Interviewer: What is the target, and where does the binder sit?

Designer: It is an XRE family transcriptional regulator from Pseudomonadota, possibly a single domain of it. A 94-residue minibinder lies across several of its helices and the adjoining loops. All structures and outcomes here are computed predictions, with no experimental check behind them.

Interviewer: The target sequence is: MFKNGMRPVHPGEVLREDFQSEMGFSAAALARALNVSTPTVNNILLERGGVSADMALRLAICLDTTPEFWLNLQTAYELRKAEQEHGDEIAAAVHRLVA

The starting binder is: SSEELEKLIKEASEKVGMSEQQFKIYLAVLLEHMDDKEEVLREFLKLVIAGDKKRLKELIDELEEIVEERAEEVGPSGDFKIVKRWFEGILEAL

Folding the sequences together gives this model.
Amino acid sequence: MFKNGMRPVHPGEVLREDFQSEMGFSAAALARALNVSTPTVNNILLERGGVSADMALRLAICLDTTPEFWLNLQTAYELRKAEQEHGDEIAAAVHRLVA
Amino acid sequence: SSEELEKLIKEASEKVGMSEQQFKIYLAVLLEHMDDKEEVLREFLKLVIAGDKKRLKELIDELEEIVEERAEEVGPSGDFKIVKRWFEGILEAL
């Protein structure tokens, strides 16, 4: 099972597992490189906050990725989480708009 | 056909227990570094669906060399880390 096979993967998990563990940097070191506060970084690493467009641009420069990678992960996480938490309720309450 | 490719992507993502949307995100990163995207995509997806871990590992080793070389030369170099981790996860799921 891929790390979290049925559950959506938060960008913070990717940041921890694919980058922090591999590269060995601290939250404080990452915050300095990103030019943000350490609490801001910790919120993402602890999955308490998401990746904004501003943060995606910073991460892309810092880790040499595209900013779209981080934003796409964030969007996929939010959509999947909403489907799991409210999907049946939404499907029951919402109808196709017809002319 | 693009309809066939979408079906292969869906089946492959289900095989490894990853959402189709997330699977496509990683697939897009891989394909940015490939020349023969359609042929690579079909072969990769069919091996994942088949669960042929040995042959998939052989293809993955070859793809990792290509991606590493292109990402280091053209960038972004972080794409290699992303793809490598994704491949490891796929093999572990099978």

Each variant is compared with the template, the best design so far. What does G78D do?

Designer: Binder Gly78, near the start of helix 5, makes a backbone-to-backbone hydrogen bond with target Asp64. The variant underperforms badly in silico. It has no reliable placement on the target, so I can only infer that aspartate is too bulky here, or is repelled by that acidic neighbour.

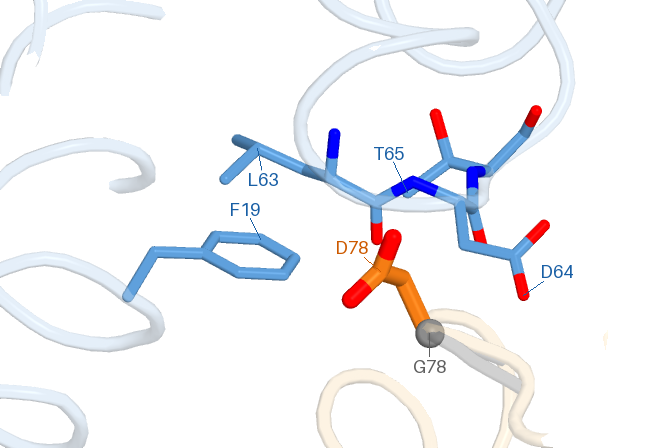
G78D overlaid on the template's pose near target Leu63, Asp64 and Thr65, with the old residue gray, the new one orange and the target's residues blue. These views use one predicted model apiece and draw its polar contacts as dashes; the discussion ignores those that don't recur across predictions.

Interviewer: What about P76Y/R85Y?

Designer: The binder's loop residue Pro76 rests against target Asp64 and Thr65, and its Arg85, in helix 5, against target Asp18. This pair underperforms by a wide margin, with no dependable binding mode. The aromatic rings may fit poorly, but their effects can't be separated.

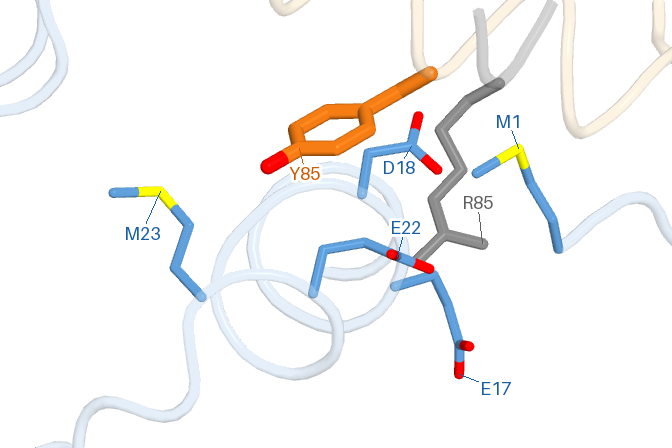
R85Y beside target Glu17, Asp18 and Glu22.

Interviewer: And Q21N/I25N, in helix 2?

Designer: Binder Gln21 touches target Ala76, while binder Ile25 covers target Phe69, Asn72 and Leu73. The variant underperforms. The new Asn21 only grazes the target, and Asn25 hydrogen-bonds to target Asn72 and the Phe69 backbone. Those bonds may be poor compensation for lost hydrophobic contact.

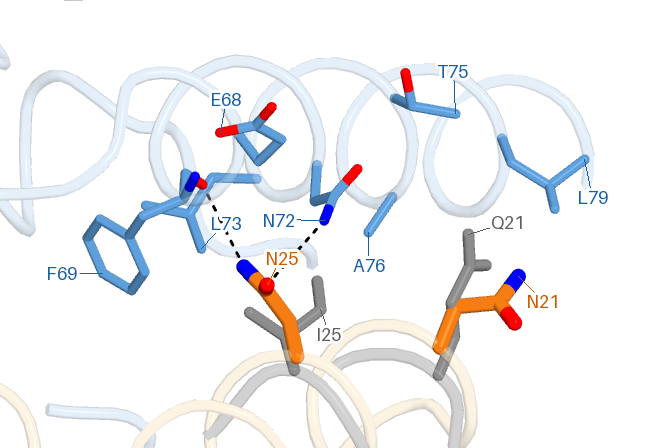
Q21N/I25N facing target Phe69, Asn72, Leu73 and Ala76.

Interviewer: How does S19D/K81I fare?

Designer: Binder Ser19, in a loop, brushes target Gly5, and binder Lys81, in helix 5, lies against target Phe19 and Met23. The pair outperforms the start in silico and becomes the template. Asp19 brushes target Met6, while Ile81 keeps the lysine's partners and adds target Glu22. Backbone hydrogen bonds also appear from binder Gly78 to target Leu63 and from binder Asp79 to target Asp64. Isoleucine plausibly suits this greasy patch better, though either mutation could contribute.

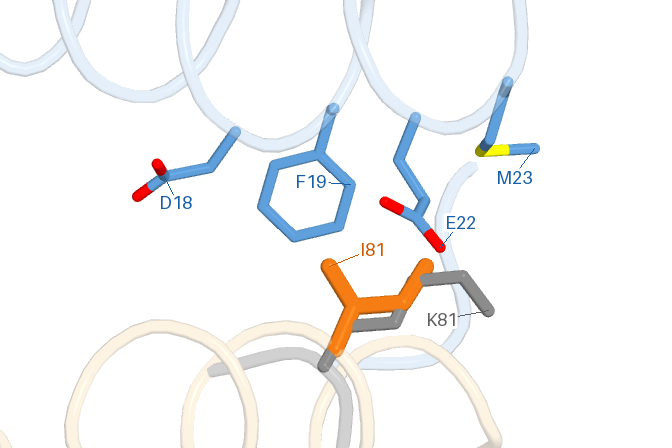
K81I beside target Phe19, Glu22 and Met23.

Interviewer: What happens with I82L?

Designer: Binder Ile82, in helix 5, nestles against target Phe19, Thr65 and Phe69. The variant is level with the template, so isoleucine stays. Leucine loses the threonine but keeps both rings, which suggests they are the more important partners.

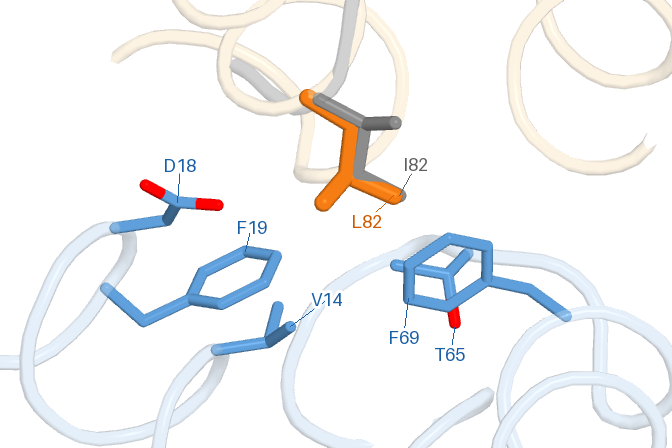
I82L among target Phe19, Thr65 and Phe69.

Interviewer: And I25F/S77R?

Designer: Binder Ile25 spans target Phe69, Asn72 and Leu73, and binder Ser77, opening helix 5, skims target Leu63 and Asp64. In silico, this variant greatly underperforms. Phe25 keeps only target Asn72. Arg77 bonds to target Asp64 through its backbone, but the two recently gained backbone bonds disappear, and binder Val29 leaves target Phe69. The larger side chains may shift both helices.

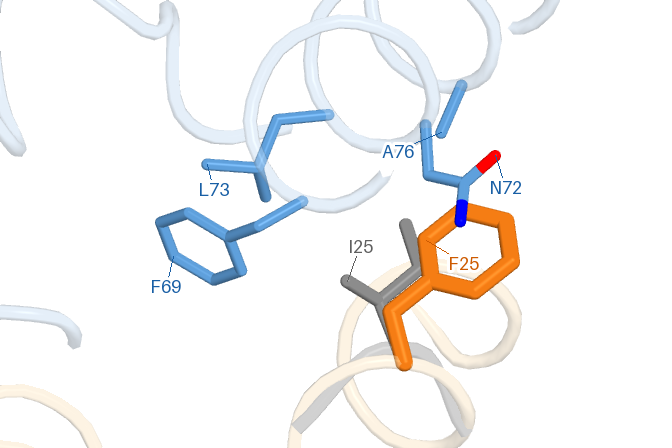
I25F near target Phe69, Asn72 and Leu73.

Interviewer: What comes of M18Y/I82N?

Designer: The binder's loop residue Met18 lightly touches target Met6, and its Ile82 meets target Phe19, Thr65 and Phe69. The variant underperforms severely and cannot be placed with confidence. A polar amide between aromatic rings is a likely cost, although the tyrosine may also hurt.

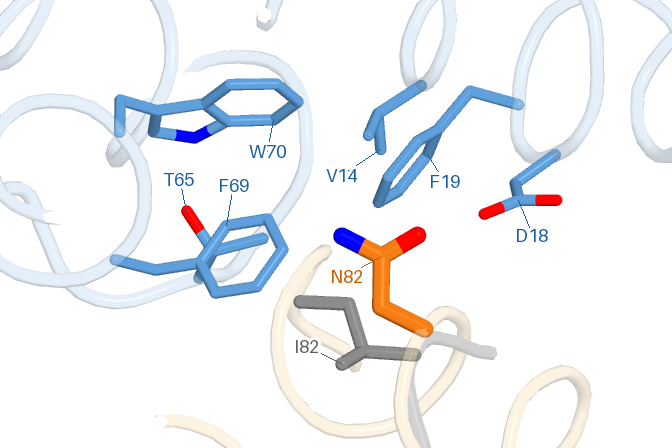
I82N overlaid on the template's pose, near target Phe19, Thr65 and Phe69.

Interviewer: How about I25M alone?

Designer: It replaces the isoleucine lying on target Phe69, Asn72 and Leu73, and it underperforms. Methionine retains only the asparagine contact. Being hydrophobic is apparently not enough, and a compact, branched shape probably fits this surface better than a long, flexible one.

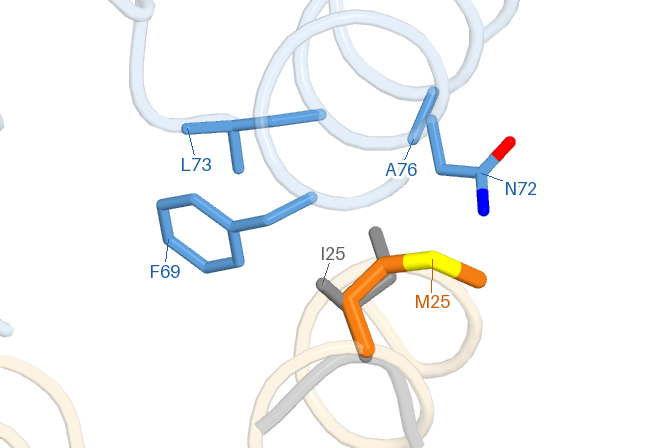
I25M opposite target Phe69, Asn72 and Leu73.

Interviewer: What does G78I/D79N do?

Designer: Binder Gly78 bonds to the backbones of target Leu63 and Asp64, and binder Asp79 to that of Asp64. The pair underperforms heavily, leaving no trustworthy pose to inspect. My inference is that isoleucine keeps the backbones apart, with the asparagine's share unknown.

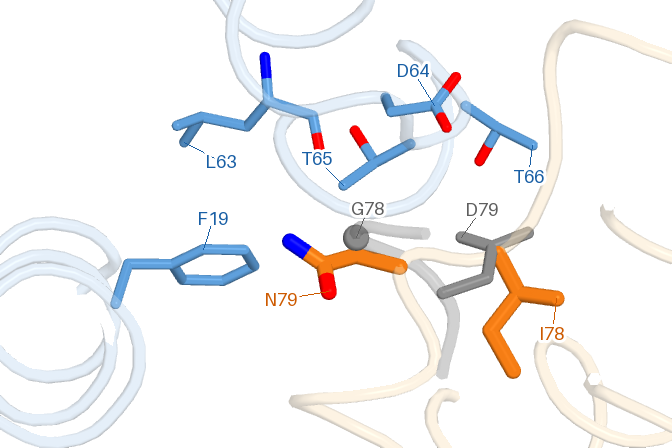
G78I/D79N overlaid on the template's pose, by target Leu63, Asp64 and Thr65.

Interviewer: And P76R?

Designer: In this template, binder Pro76 has no consistent contact with the target. The variant outperforms it in silico and is carried forward. Arg76 reaches target Thr66, and binder Gln22 gains target Ala76, although binder Asp79 loses its backbone bond. The longer reach may help, as may a positive charge near target Asp64, though no salt bridge is predicted.

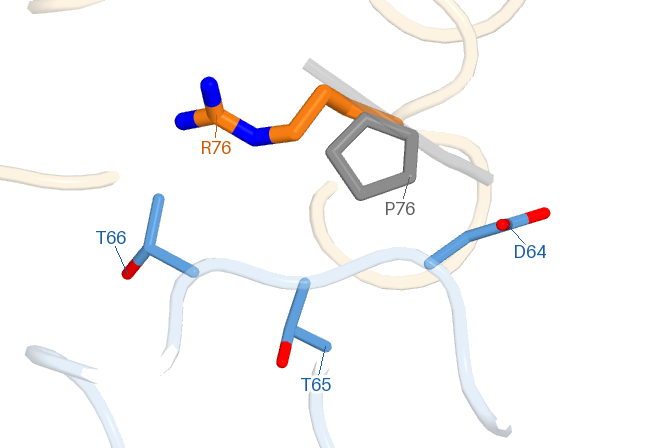
P76R alongside target Asp64, Thr65 and Thr66.

Interviewer: Where does I25L/R85S land?

Designer: Binder Ile25 still covers target Phe69, Asn72 and Leu73. Binder Arg85 forms a salt bridge with target Asp18 and a hydrogen bond to the Glu17 backbone. The variant roughly matches the template and is not kept. Leu25 holds target Asn72 and Leu73, and Ser85 still touches target Asp18. Unless the mutations offset each other, leucine is an adequate substitute and the arginine's polar bonds are dispensable.

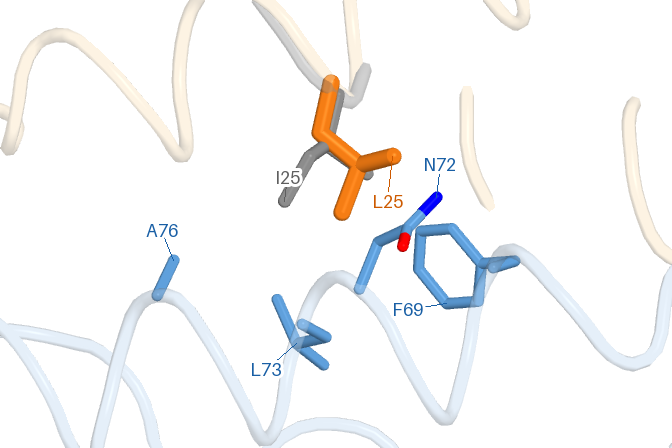
I25L beside target Phe69, Asn72 and Leu73.

Interviewer: What about D19E/Q22E?

Designer: Binder Asp19 now forms a salt bridge with target Arg80. Binder Gln22, in helix 2, touches target Pro8, Val9, Leu73 and Ala76, and bonds to the Val9 backbone. Performance is essentially unchanged, so the template stands. Glu19 rests on target Met6 and Glu22 on target Val9 alone, suggesting that the lost contacts matter little.

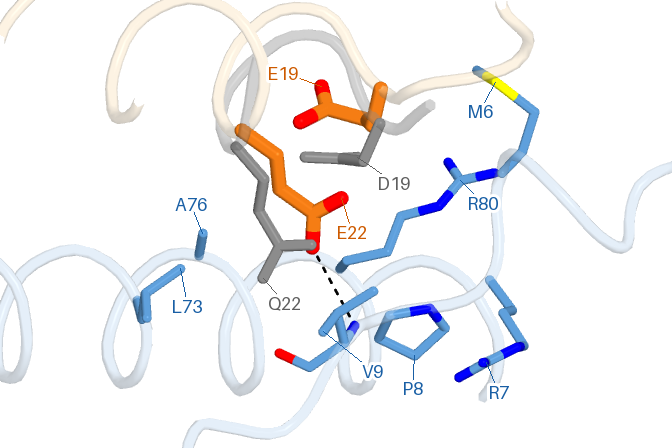
D19E/Q22E with target Met6, Val9 and Arg80.

Interviewer: And R76E?

Designer: Binder Arg76 leans on target Thr66. Reversing its charge underperforms in silico. Glu76 makes only glancing contact with target Asp64 and Thr66, and binder Ile25 loses target Leu73. An acid is probably unwelcome beside a target loop that already carries one.

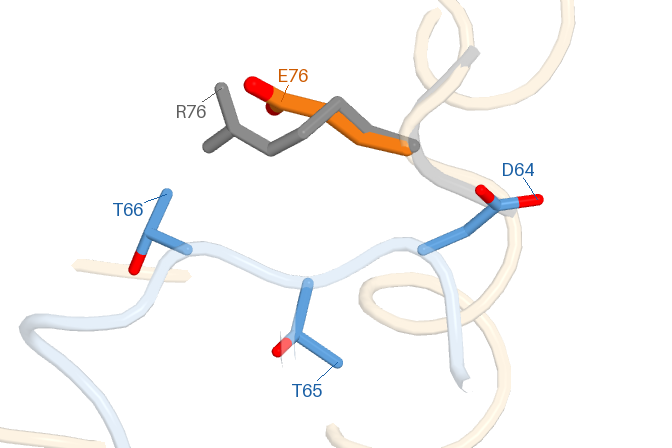
R76E near target Asp64, Thr65 and Thr66.

Interviewer: How does Q22T/G78A compare?

Designer: Binder Gln22 sits in the patch around target Val9, and binder Gly78 bonds to target Leu63 and Asp64. The variant underperforms by a large margin. Thr22 keeps only target Val9, and Ala78 keeps its bond to Asp64 but not Leu63. Binder Ile81 loses target Phe19 and Met23, and binder Ile82 loses target Thr65, while new contacts form near the target's N-terminus. The added methyl may lever helix 5 away, though this pair doesn't isolate it.

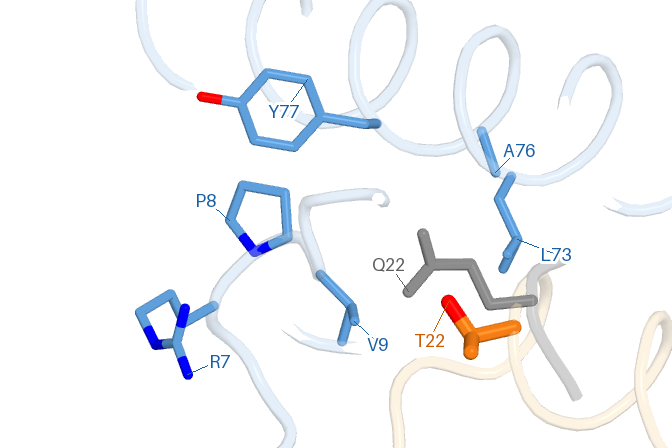
Q22T by target Pro8, Val9, Leu73 and Ala76.

Interviewer: What of G17V/R76H?

Designer: Both are in binder loops, with Gly17 grazing target Met6 and Arg76 touching target Thr66. Together the mutations strongly underperform. Val17 meets target Gly5, and His76 meets target Thr65. Binder Ser77 and Asp79 gain bonds to the target loop, but binder Gly78 loses its bond to Leu63. Helix 5 seems to seat differently, and either mutation could be responsible.

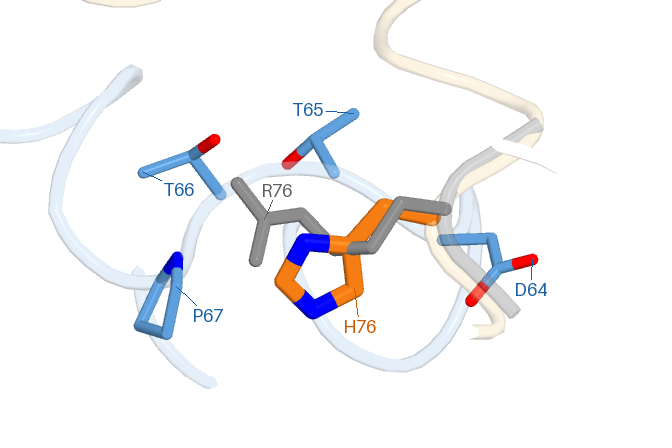
R76H next to target Asp64, Thr65 and Thr66.

Interviewer: And Q22V/A28Q?

Designer: Binder Gln22 contacts target Pro8, Val9, Leu73 and Ala76, whereas Ala28, further along helix 2, has no steady partner. This variant outperforms the template in silico and replaces it. Val22 touches just target Val9, and Gln28 finds no lasting contact. Binder Tyr26 trades target Phe69 for a hydrogen bond to Asp18, which loses its salt bridge to binder Arg85. Valine against valine is a reasonable hydrophobic match, but the contacts don't clearly explain the gain.

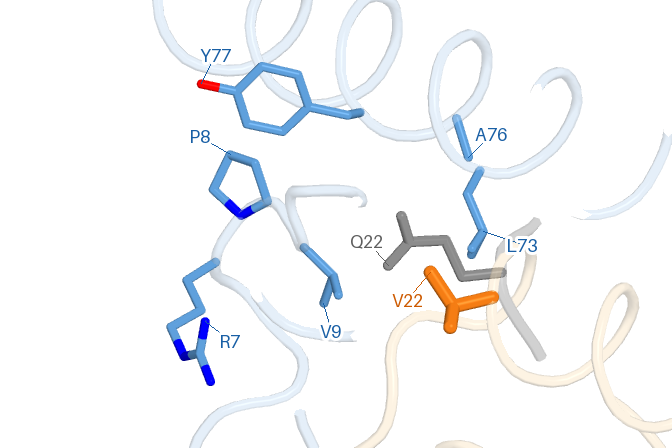
Q22V by target Pro8, Val9, Leu73 and Ala76.

Interviewer: What happens with I25Q/R85E?

Designer: Binder Ile25 lies on target Phe69, Asn72 and Leu73. Binder Arg85 contacts target Glu17 and Asp18, and now forms a salt bridge with Glu22. The variant underperforms sharply. Gln25 hydrogen-bonds to target Asn72 but loses Phe69, and Glu85 sits close to the target's acidic Asp18 and Glu22. Charge repulsion and a polar group on a hydrophobic patch probably both contribute.

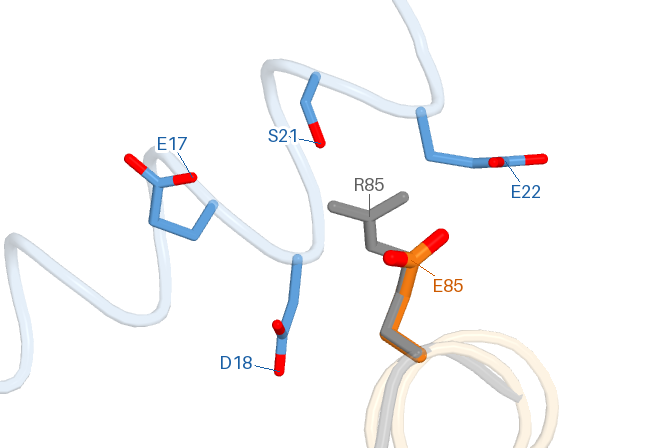
R85E facing target Glu17, Asp18 and Glu22.

Interviewer: How about I25H/V29M?

Designer: Binder Ile25 has those same partners, sharing target Phe69 with binder Val29, one helical turn along. In silico, the pair underperforms by a long way. Met29 keeps the ring contact, but His25 engages only target Asn72. Binder Tyr26 swaps its hydrogen bond for target Phe69, and binder Ser77 loses a bond to target Asp64. Histidine's polar ring may fit poorly, though methionine could add crowding.

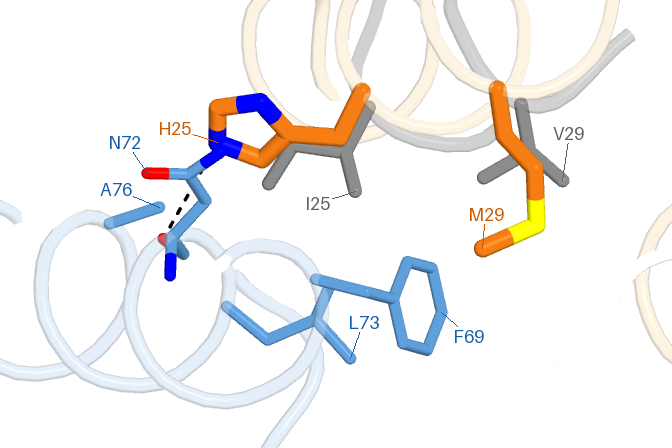
I25H/V29M opposite target Phe69, Asn72 and Leu73.

Interviewer: And G78A by itself?

Designer: Binder Gly78 bonds to the backbones of target Leu63 and Asp64. The variant drastically underperforms. Ala78 touches Asp64 but makes neither bond. Once more binder Ile81 loses target Phe19 and Met23, and binder Ile82 loses target Thr65. With the mutation isolated, the likely explanation is that even a methyl group is too much where the chains approach so closely.

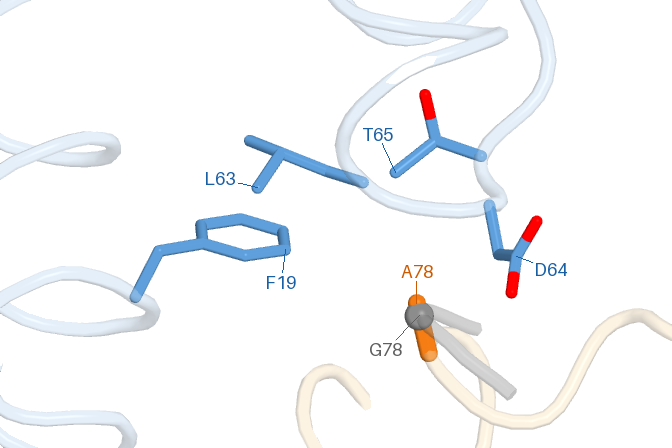
G78A beside target Phe19, Leu63, Asp64 and Thr65.

Interviewer: Which design is best overall?

Designer: The one carrying S19D/Q22V/A28Q/P76R/K81I. It far outperforms the start in silico, and its interface is predicted with confidence.

Its sequence is: SSEELEKLIKEASEKVGMDEQVFKIYLQVLLEHMDDKEEVLREFLKLVIAGDKKRLKELIDELEEIVEERAEEVGRSGDFIIVKRWFEGILEAL

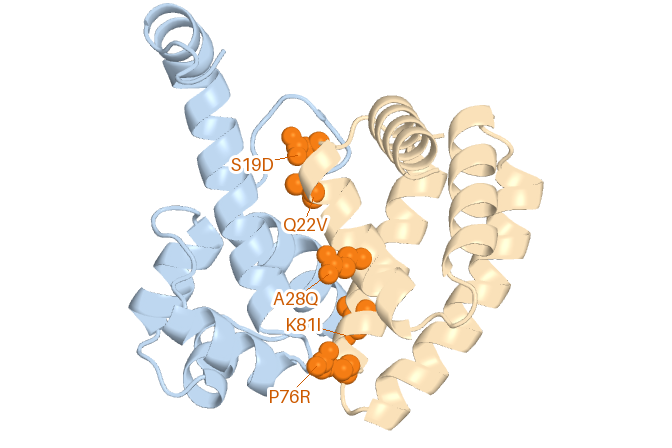
The final complex, with the target pale blue, the binder pale orange and the side chains that differ from the start as orange spheres.

Interviewer: So what does this target want from a binder?

Designer: The predictions favor glycine at binder position 78, letting helix 5 bond to the backbones of target Leu63 and Asp64. They also favor branched hydrophobic side chains in the binder: isoleucine at 25 against target Phe69, Asn72 and Leu73, and at 82 against target Phe19 and Phe69. Leucine appears tolerable at both. Binder Ile81, over target Phe19 and Met23, and binder Val22, on target Val9, fit that pattern, although each arrives with another mutation.

At the edges, arginine is favored at binder position 76. Binder Asp19 pairs with target Arg80, and binder Lys84 and Arg85 with target Glu22, but the salt bridges at 19 and 85 seem less critical than the hydrophobic core.

The predictions argue against any side chain at 78, methionine at 25 and glutamate at 76. Less directly, paired mutations warn against polar or aromatic residues at 25, asparagine at 82, and glutamate or tyrosine at 85, beside the target's acidic Asp18 and Glu22.